# Mutating a minibinder against DNA polymerase III subunit chi

Target, DNA polymerase III subunit chi from Gammaproteobacteria: MTRIDFYILNSPSPEARLQYACRLAHKAWQQNRHVYLHCADEAEASQLDALLWSFRPDSFLPHALHSDQPNEAVVCGWGHDPSPHHDLLINLSNDTPDFFSRFNRLAEILVEHDPILVPARERFRFYRKRGYPLNTHQIRIAG

Starting binder, 64 residues: NIEELKEEIEIREKGVIKFYKYFLEKVKEGSNKKVLIRYKTKLIESIFIIKILKKIYKFLKKNQ

The binder's two helices lay across a target site where Trp53, Phe60 and Pro62 offered a nonpolar surface, flanked by the acidic Asp49, Asp68 and Glu72. Every structure and binding outcome here was computed, with no experimental measurement. Each design was made from, and compared with, the best so far, called the baseline. Mutations always refer to the binder.

## Design 1: K34M and S46I

In helix 2, Lys34 formed a salt bridge with target Asp68, and Ser46 rested against target Phe60. The design ranked far lower, with no reliable binding pose. Methionine cannot pair with an acid, and branched isoleucine may have crowded Phe60.

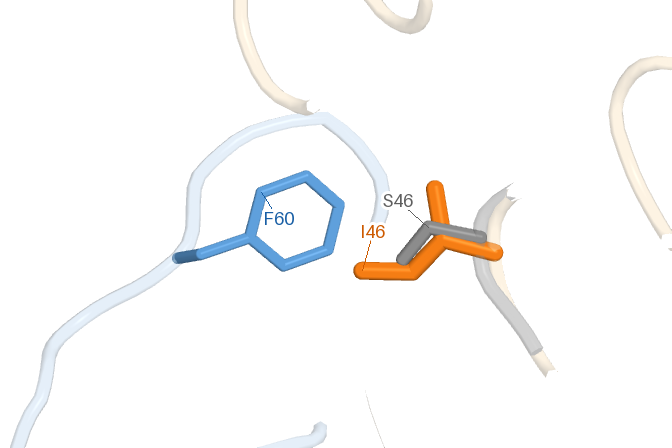
S46I near target Phe60, with the old side chain gray, the new one orange and target residues blue. These views use one predicted model apiece and draw its polar contacts as dashes; only those that persist from model to model count as bonds in the text.

## Design 2: S31N, K34Y and R38Y

Loop residue Ser31 grazed target Gln69, while Lys34 and Arg38 paired with target Asp68 and Asp49. Predicted affinity decreased sharply, and the binder's placement became uncertain. The tyrosines removed both positive charges, plausibly leaving those acids without partners.

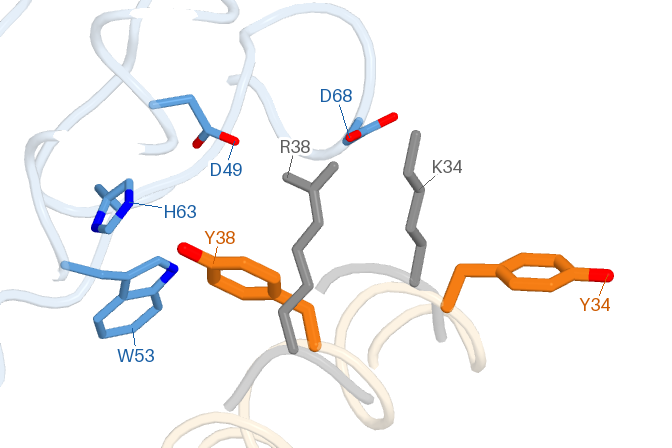
R38Y and K34Y laid onto the earlier pose, with target Asp49, Trp53, His63 and Asp68.

## Design 3: Y22D and S31T

Tyr22, in helix 1, lay on target Pro62 and hydrogen-bonded to Glu72; Ser31 brushed target Gln69. This pair was far inferior by the score and gave no dependable pose. Aspartate probably offered too little surface for the proline while repelling Glu72.

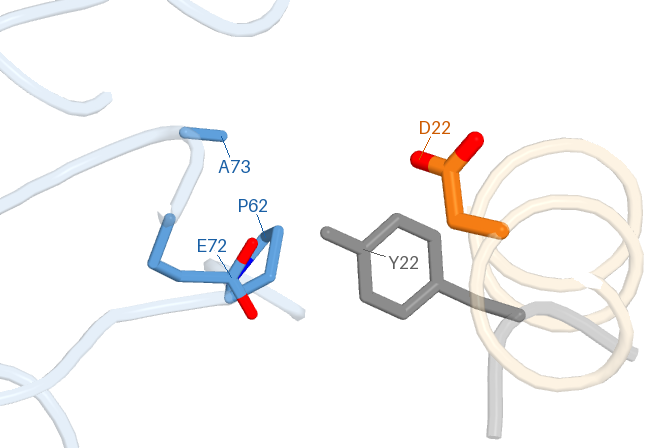
Y22D beside target Pro62, Glu72 and Ala73.

## Design 4: Y22F and K26L

Both original residues engaged target Glu72, Tyr22 through a hydrogen bond and Lys26 through a salt bridge. The mutations were predicted to weaken binding greatly, and no convincing complex emerged. Phenylalanine kept a ring, but neither new side chain could satisfy a carboxylate, a likely cost.

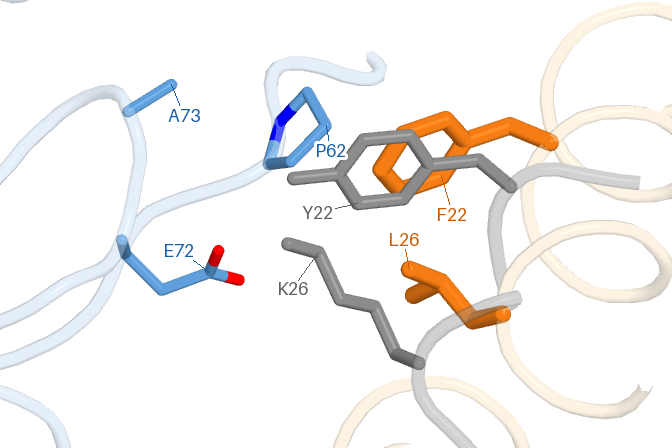
Y22F and K26L with target Pro62, Glu72 and Ala73.

## Design 5: F19A and K42R

Phe19 covered target Trp53, Phe60 and Pro62. From helix 2, Lys42 lay along target Trp53 and Phe60 and hydrogen-bonded to the backbones of Trp53 and Ser59. The modelled interface deteriorated.

Ala19 reached only Phe60, Arg42 held only Trp53, and binder Asn32 lost its hydrogen bonds to target Asp68 and Gln69. New contacts from Tyr22 and Arg38 apparently could not make up for the thinner central packing.

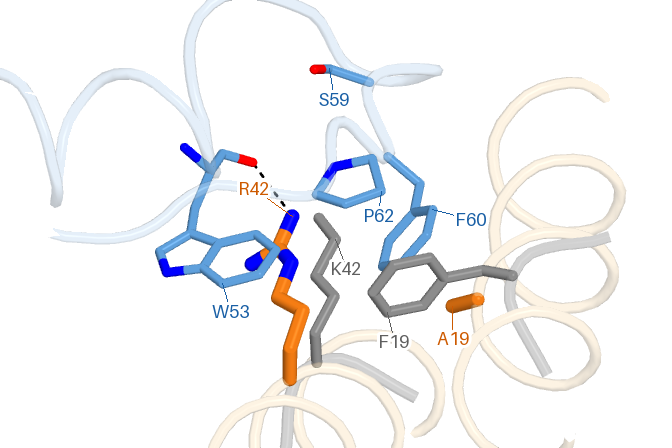
K42R and F19A among target Trp53, Ser59, Phe60 and Pro62.

## Design 6: R12T and K42M

Arg12 leaned on target Pro57 and bonded to its backbone, as Lys42 did with target Trp53. The design fell far down the ranking, without a trustworthy pose. Threonine has little reach, and methionine mimics lysine's chain but lacks its hydrogen-bonding tip; either could have mattered.

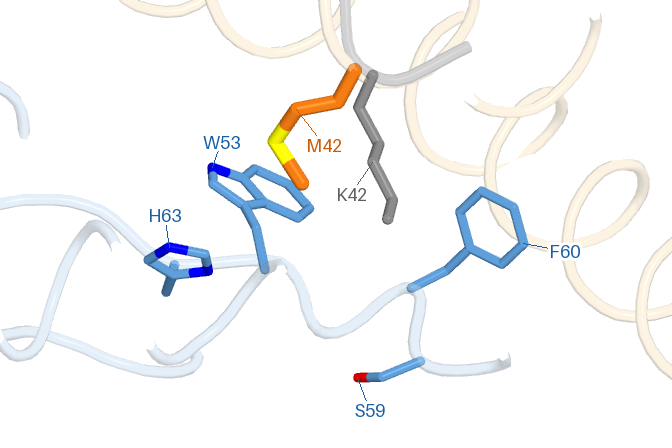
K42M laid onto the earlier pose, with target Trp53, Ser59, Phe60 and His63.

## Design 7: I11M and F19L

Ile11 had no lasting target contact, whereas Phe19 spanned the nonpolar patch. Predicted affinity decreased.

The binder shifted: Met11 met target Pro57 and Asp58, Leu19 touched only Phe60, and Lys26 lost its salt bridge to target Glu72. Leucine may have anchored this pose less well than the broad ring.

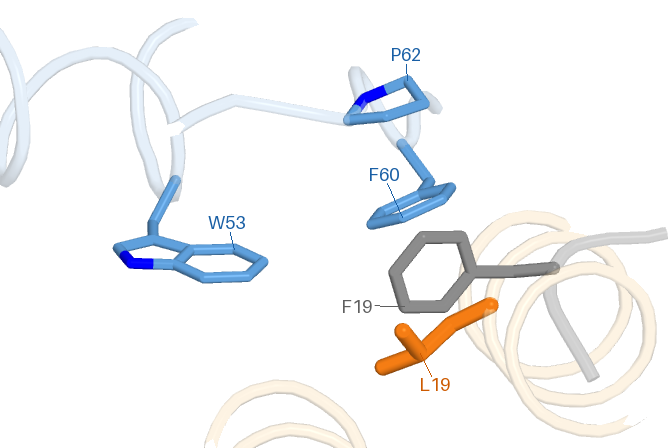
F19L against target Trp53, Phe60 and Pro62.

## Design 8: R12E and Y22L

Arg12 had bonded to the backbone of target Pro57, and Tyr22 to target Glu72. The modelled interface deteriorated severely, leaving the pose unresolved. Neither replacement can donate those bonds, and Glu12 may also have been repelled by target Asp58.

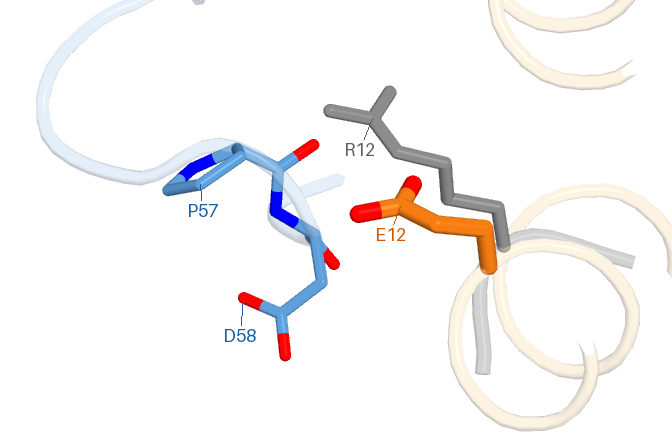
R12E laid onto the earlier pose, near target Pro57 and Asp58.

## Design 9: K34N and Y39M

Lys34 paired with target Asp68. Tyr39 packed against target Trp53 and Pro62 while hydrogen-bonding to Glu72 and the His63 backbone. By the score, the result was greatly inferior, and its docking was unreliable. The mutations probably removed too much polar anchoring, since asparagine is uncharged and methionine has no hydroxyl.

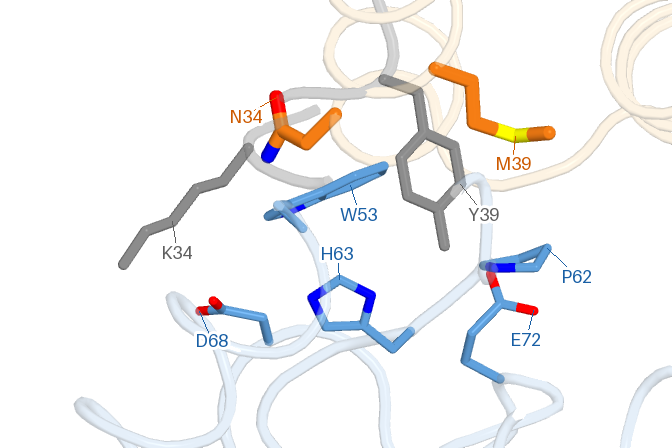
Y39M and K34N with target Trp53, Pro62, His63, Asp68 and Glu72.

## Design 10: R12M and V16N

A helical turn apart, Arg12 held target Pro57 and Val16 touched target Phe60. The design ranked lower.

Met12 only skimmed Pro57, Asp58 and Phe60, and Lys42 lost its bond to target Ser59. Asn16 still met Phe60, but a polar amide is probably a poor partner for that ring.

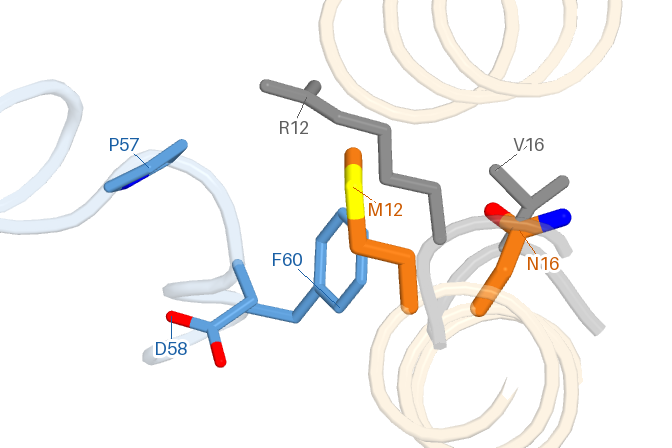
R12M and V16N beside target Pro57, Asp58 and Phe60.

## Design 11: S46A and F59Y

Ser46 sat against target Phe60, and binder Phe59 made no persistent contact. The changes were predicted to weaken binding.

Ala46 kept its contact and Tyr59 gained none. Arg38 reached target Trp53, but Lys42 let go of target Ser59 and Phe60. The contacts do not explain why such mild mutations disturbed it.

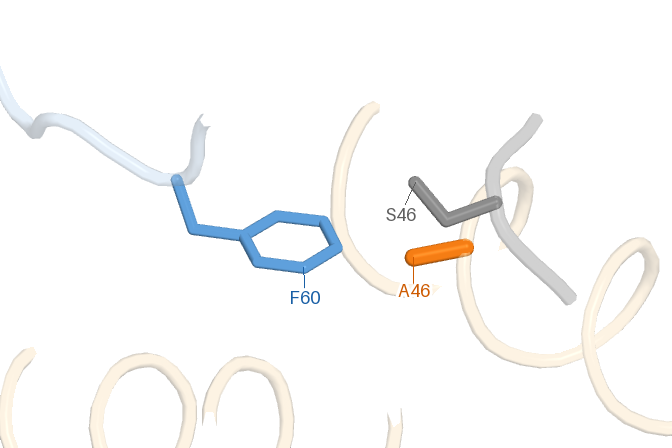
S46A next to target Phe60.

## Design 12: V16F, I37K and S46G

Val16 and Ser46 met target Phe60 from different helices, while Ile37 had no stable contact. Predicted affinity increased, and all three mutations entered the baseline.

Phe16 packed against Phe60, Gly46 scarcely touched it, and Lys37 stayed clear of the target. Binder Lys18, Tyr22 and Arg38 gained contacts with target Asn32, Trp29 and His63, respectively, although the Lys26 salt bridge lapsed. A larger ring at 16, perhaps given room by glycine, may have seated Phe60 better, but no mutation was tested alone.

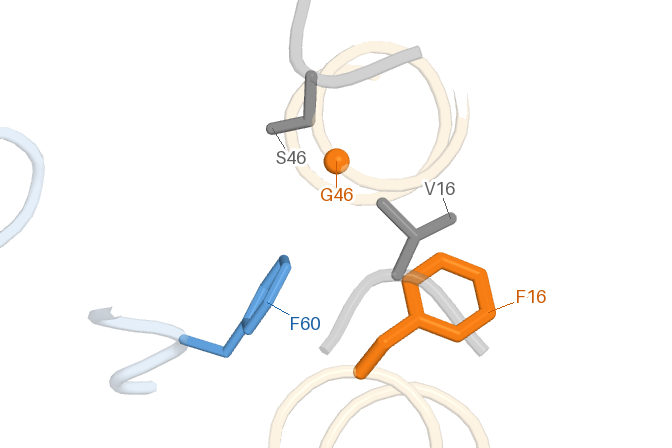
S46G and V16F around target Phe60.

## Design 13: R12M and Y22H

In the new baseline, Arg12 touched target Pro57 and Asp58, bonding to the former's backbone. Tyr22 contacted target Trp29, Pro62, Glu72 and Ala73. The modelled interface improved, and both mutations were carried forward.

Met12 settled against Asp58 and Phe60. His22 gave up Ala73 but kept the other contacts, including the Glu72 hydrogen bond. Lys26 regained its salt bridge, and Lys18 bonded to the backbone of target Gln30. R12M had also appeared in the lower-ranked design 10, so its value may depend on its neighbor at 16, or the gain may have come from histidine.

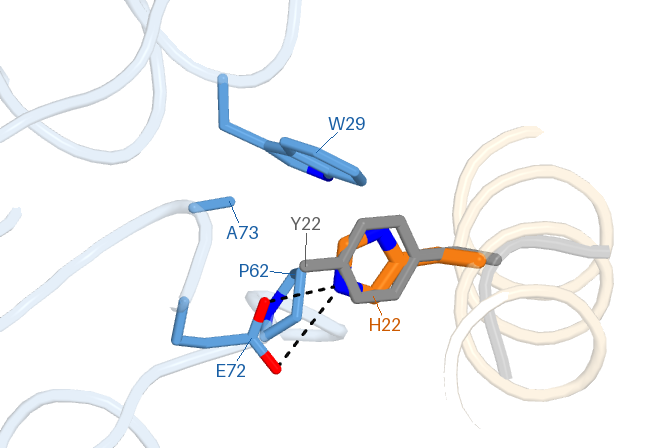
Y22H with target Trp29, Pro62, Glu72 and Ala73.

## Design 14: M12V, F16L and F19V

Met12, Phe16 and Phe19 all converged on target Phe60, with Phe19 extending to Trp53 and Pro62. The design ranked far below the baseline and had no credible pose. All three replacements were nonpolar but smaller, suggesting that this surface needs bulk as well as hydrophobicity.

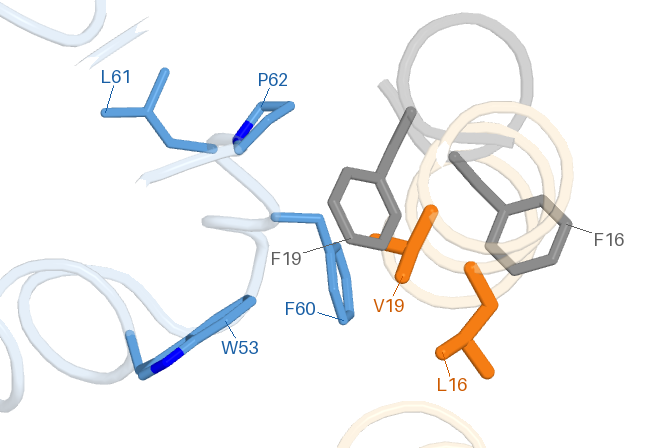
F19V and F16L with target Trp53, Phe60, Leu61 and Pro62.

## Design 15: H22I and K42L

His22 and Lys42 each combined packing with a hydrogen bond, to target Glu72 and the Ser59 backbone respectively. A large drop in affinity was predicted, and the binder could not be placed with confidence. Purely aliphatic side chains cannot supply either bond, which may explain the loss.

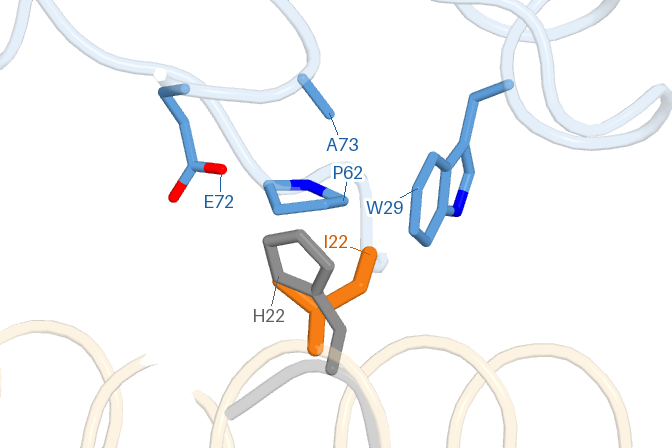
H22I laid onto the earlier pose, with target Trp29, Pro62, Glu72 and Ala73.

## Design 16: N1S, K18N and H22Y

Asn1 was free of the target. Lys18 lay on target Trp29 and bonded to target Asn32 and the Trp29 and Gln30 backbones, while His22 engaged Trp29, Pro62 and Glu72. The variant proved markedly inferior by the score.

Tyr22 reproduced the histidine's contacts, but neither Ser1 nor Asn18 held the target, and Met12 slipped off target Phe60. Since tyrosine had served in earlier baselines, the shortened side chain at 18 is the likeliest cause.

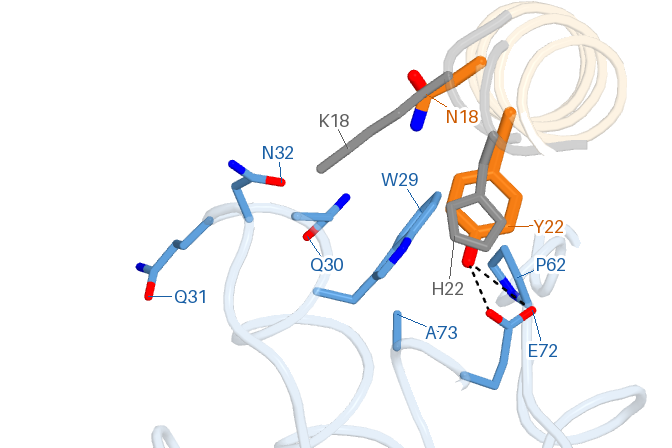
H22Y and K18N with target Trp29, Gln30, Gln31, Asn32, Pro62, Glu72 and Ala73.

## Design 17: I11Y and K42F

Ile11 lightly touched target Asp58, and Lys42 engaged target Trp53, Ser59 and Phe60. The modelled interface deteriorated.

Tyr11 gained a hydrogen bond to target Gln30, but Phe42 retained only Trp53, and binder Glu8 came close to the like-charged Asp58. A rigid ring apparently could not match lysine's flexible chain and polar tip.

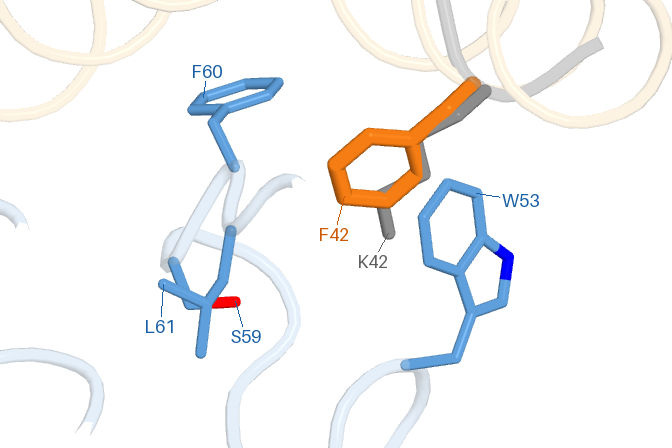
K42F beside target Trp53, Ser59, Phe60 and Leu61.

## Design 18: K18N, F19L and R38K

Lys18 gripped the region around target Trp29, Phe19 covered the nonpolar patch, and Arg38 paired with target Asp49 while lying on Trp53. The combination was predicted to weaken binding.

Leu19 kept all the phenylalanine's partners this time, and Lys38 preserved the salt bridge but left Trp53. Asn18 again disengaged, while His22 lost target Trp29 and Lys26 lost target Glu72. This side of the interface seems to have loosened without Lys18, though the mutations were not separated.

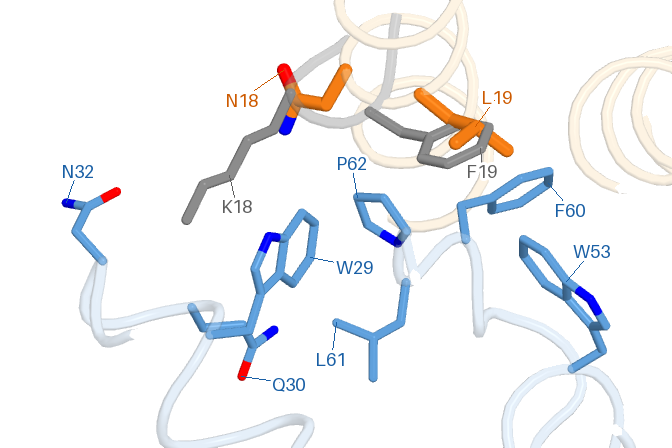
F19L and K18N with target Trp29, Gln30, Asn32, Trp53, Phe60, Leu61 and Pro62.

## The final design

Design 13 was the best overall, carrying R12M, V16F, Y22H, I37K and S46G. It ranked far higher than the start, with a confidently predicted interface.

Final sequence: NIEELKEEIEIMEKGFIKFYKHFLEKVKEGSNKKVLKRYKTKLIEGIFIIKILKKIYKFLKKNQ

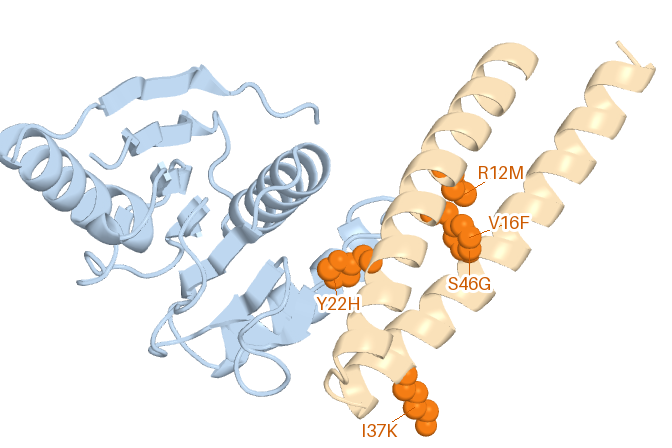
The whole final complex, with the target pale blue, the binder pale orange and side chains that differ from the start as orange spheres.

## What this target wants from a binder

The predictions favor large nonpolar side chains over target Trp53, Phe60 and Pro62: phenylalanine at binder positions 16 and 19, supported by methionine at 12, with glycine tolerated at 46.

Around that core, they favor residues that both pack and donate hydrogen bonds. Binder His22 and Tyr39 cover Pro62 while bonding to Glu72, and Lys18 and Lys42 lie along Trp29 and Trp53 while reaching the target backbone. At the rim, binder Lys26, Lys34 and Arg38 pair with Glu72, Asp68 and Asp49, and binder Asn32 bonds to Asp68 and Gln69.

The predictions argue against shrinking the core side chains, shortening Lys18, replacing the donors at 22, 39 and 42 with nonpolar residues, neutralizing the rim, or placing acids near target Asp58 and Glu72. Because every design combined mutations, these preferences remain inferences from the overall pattern.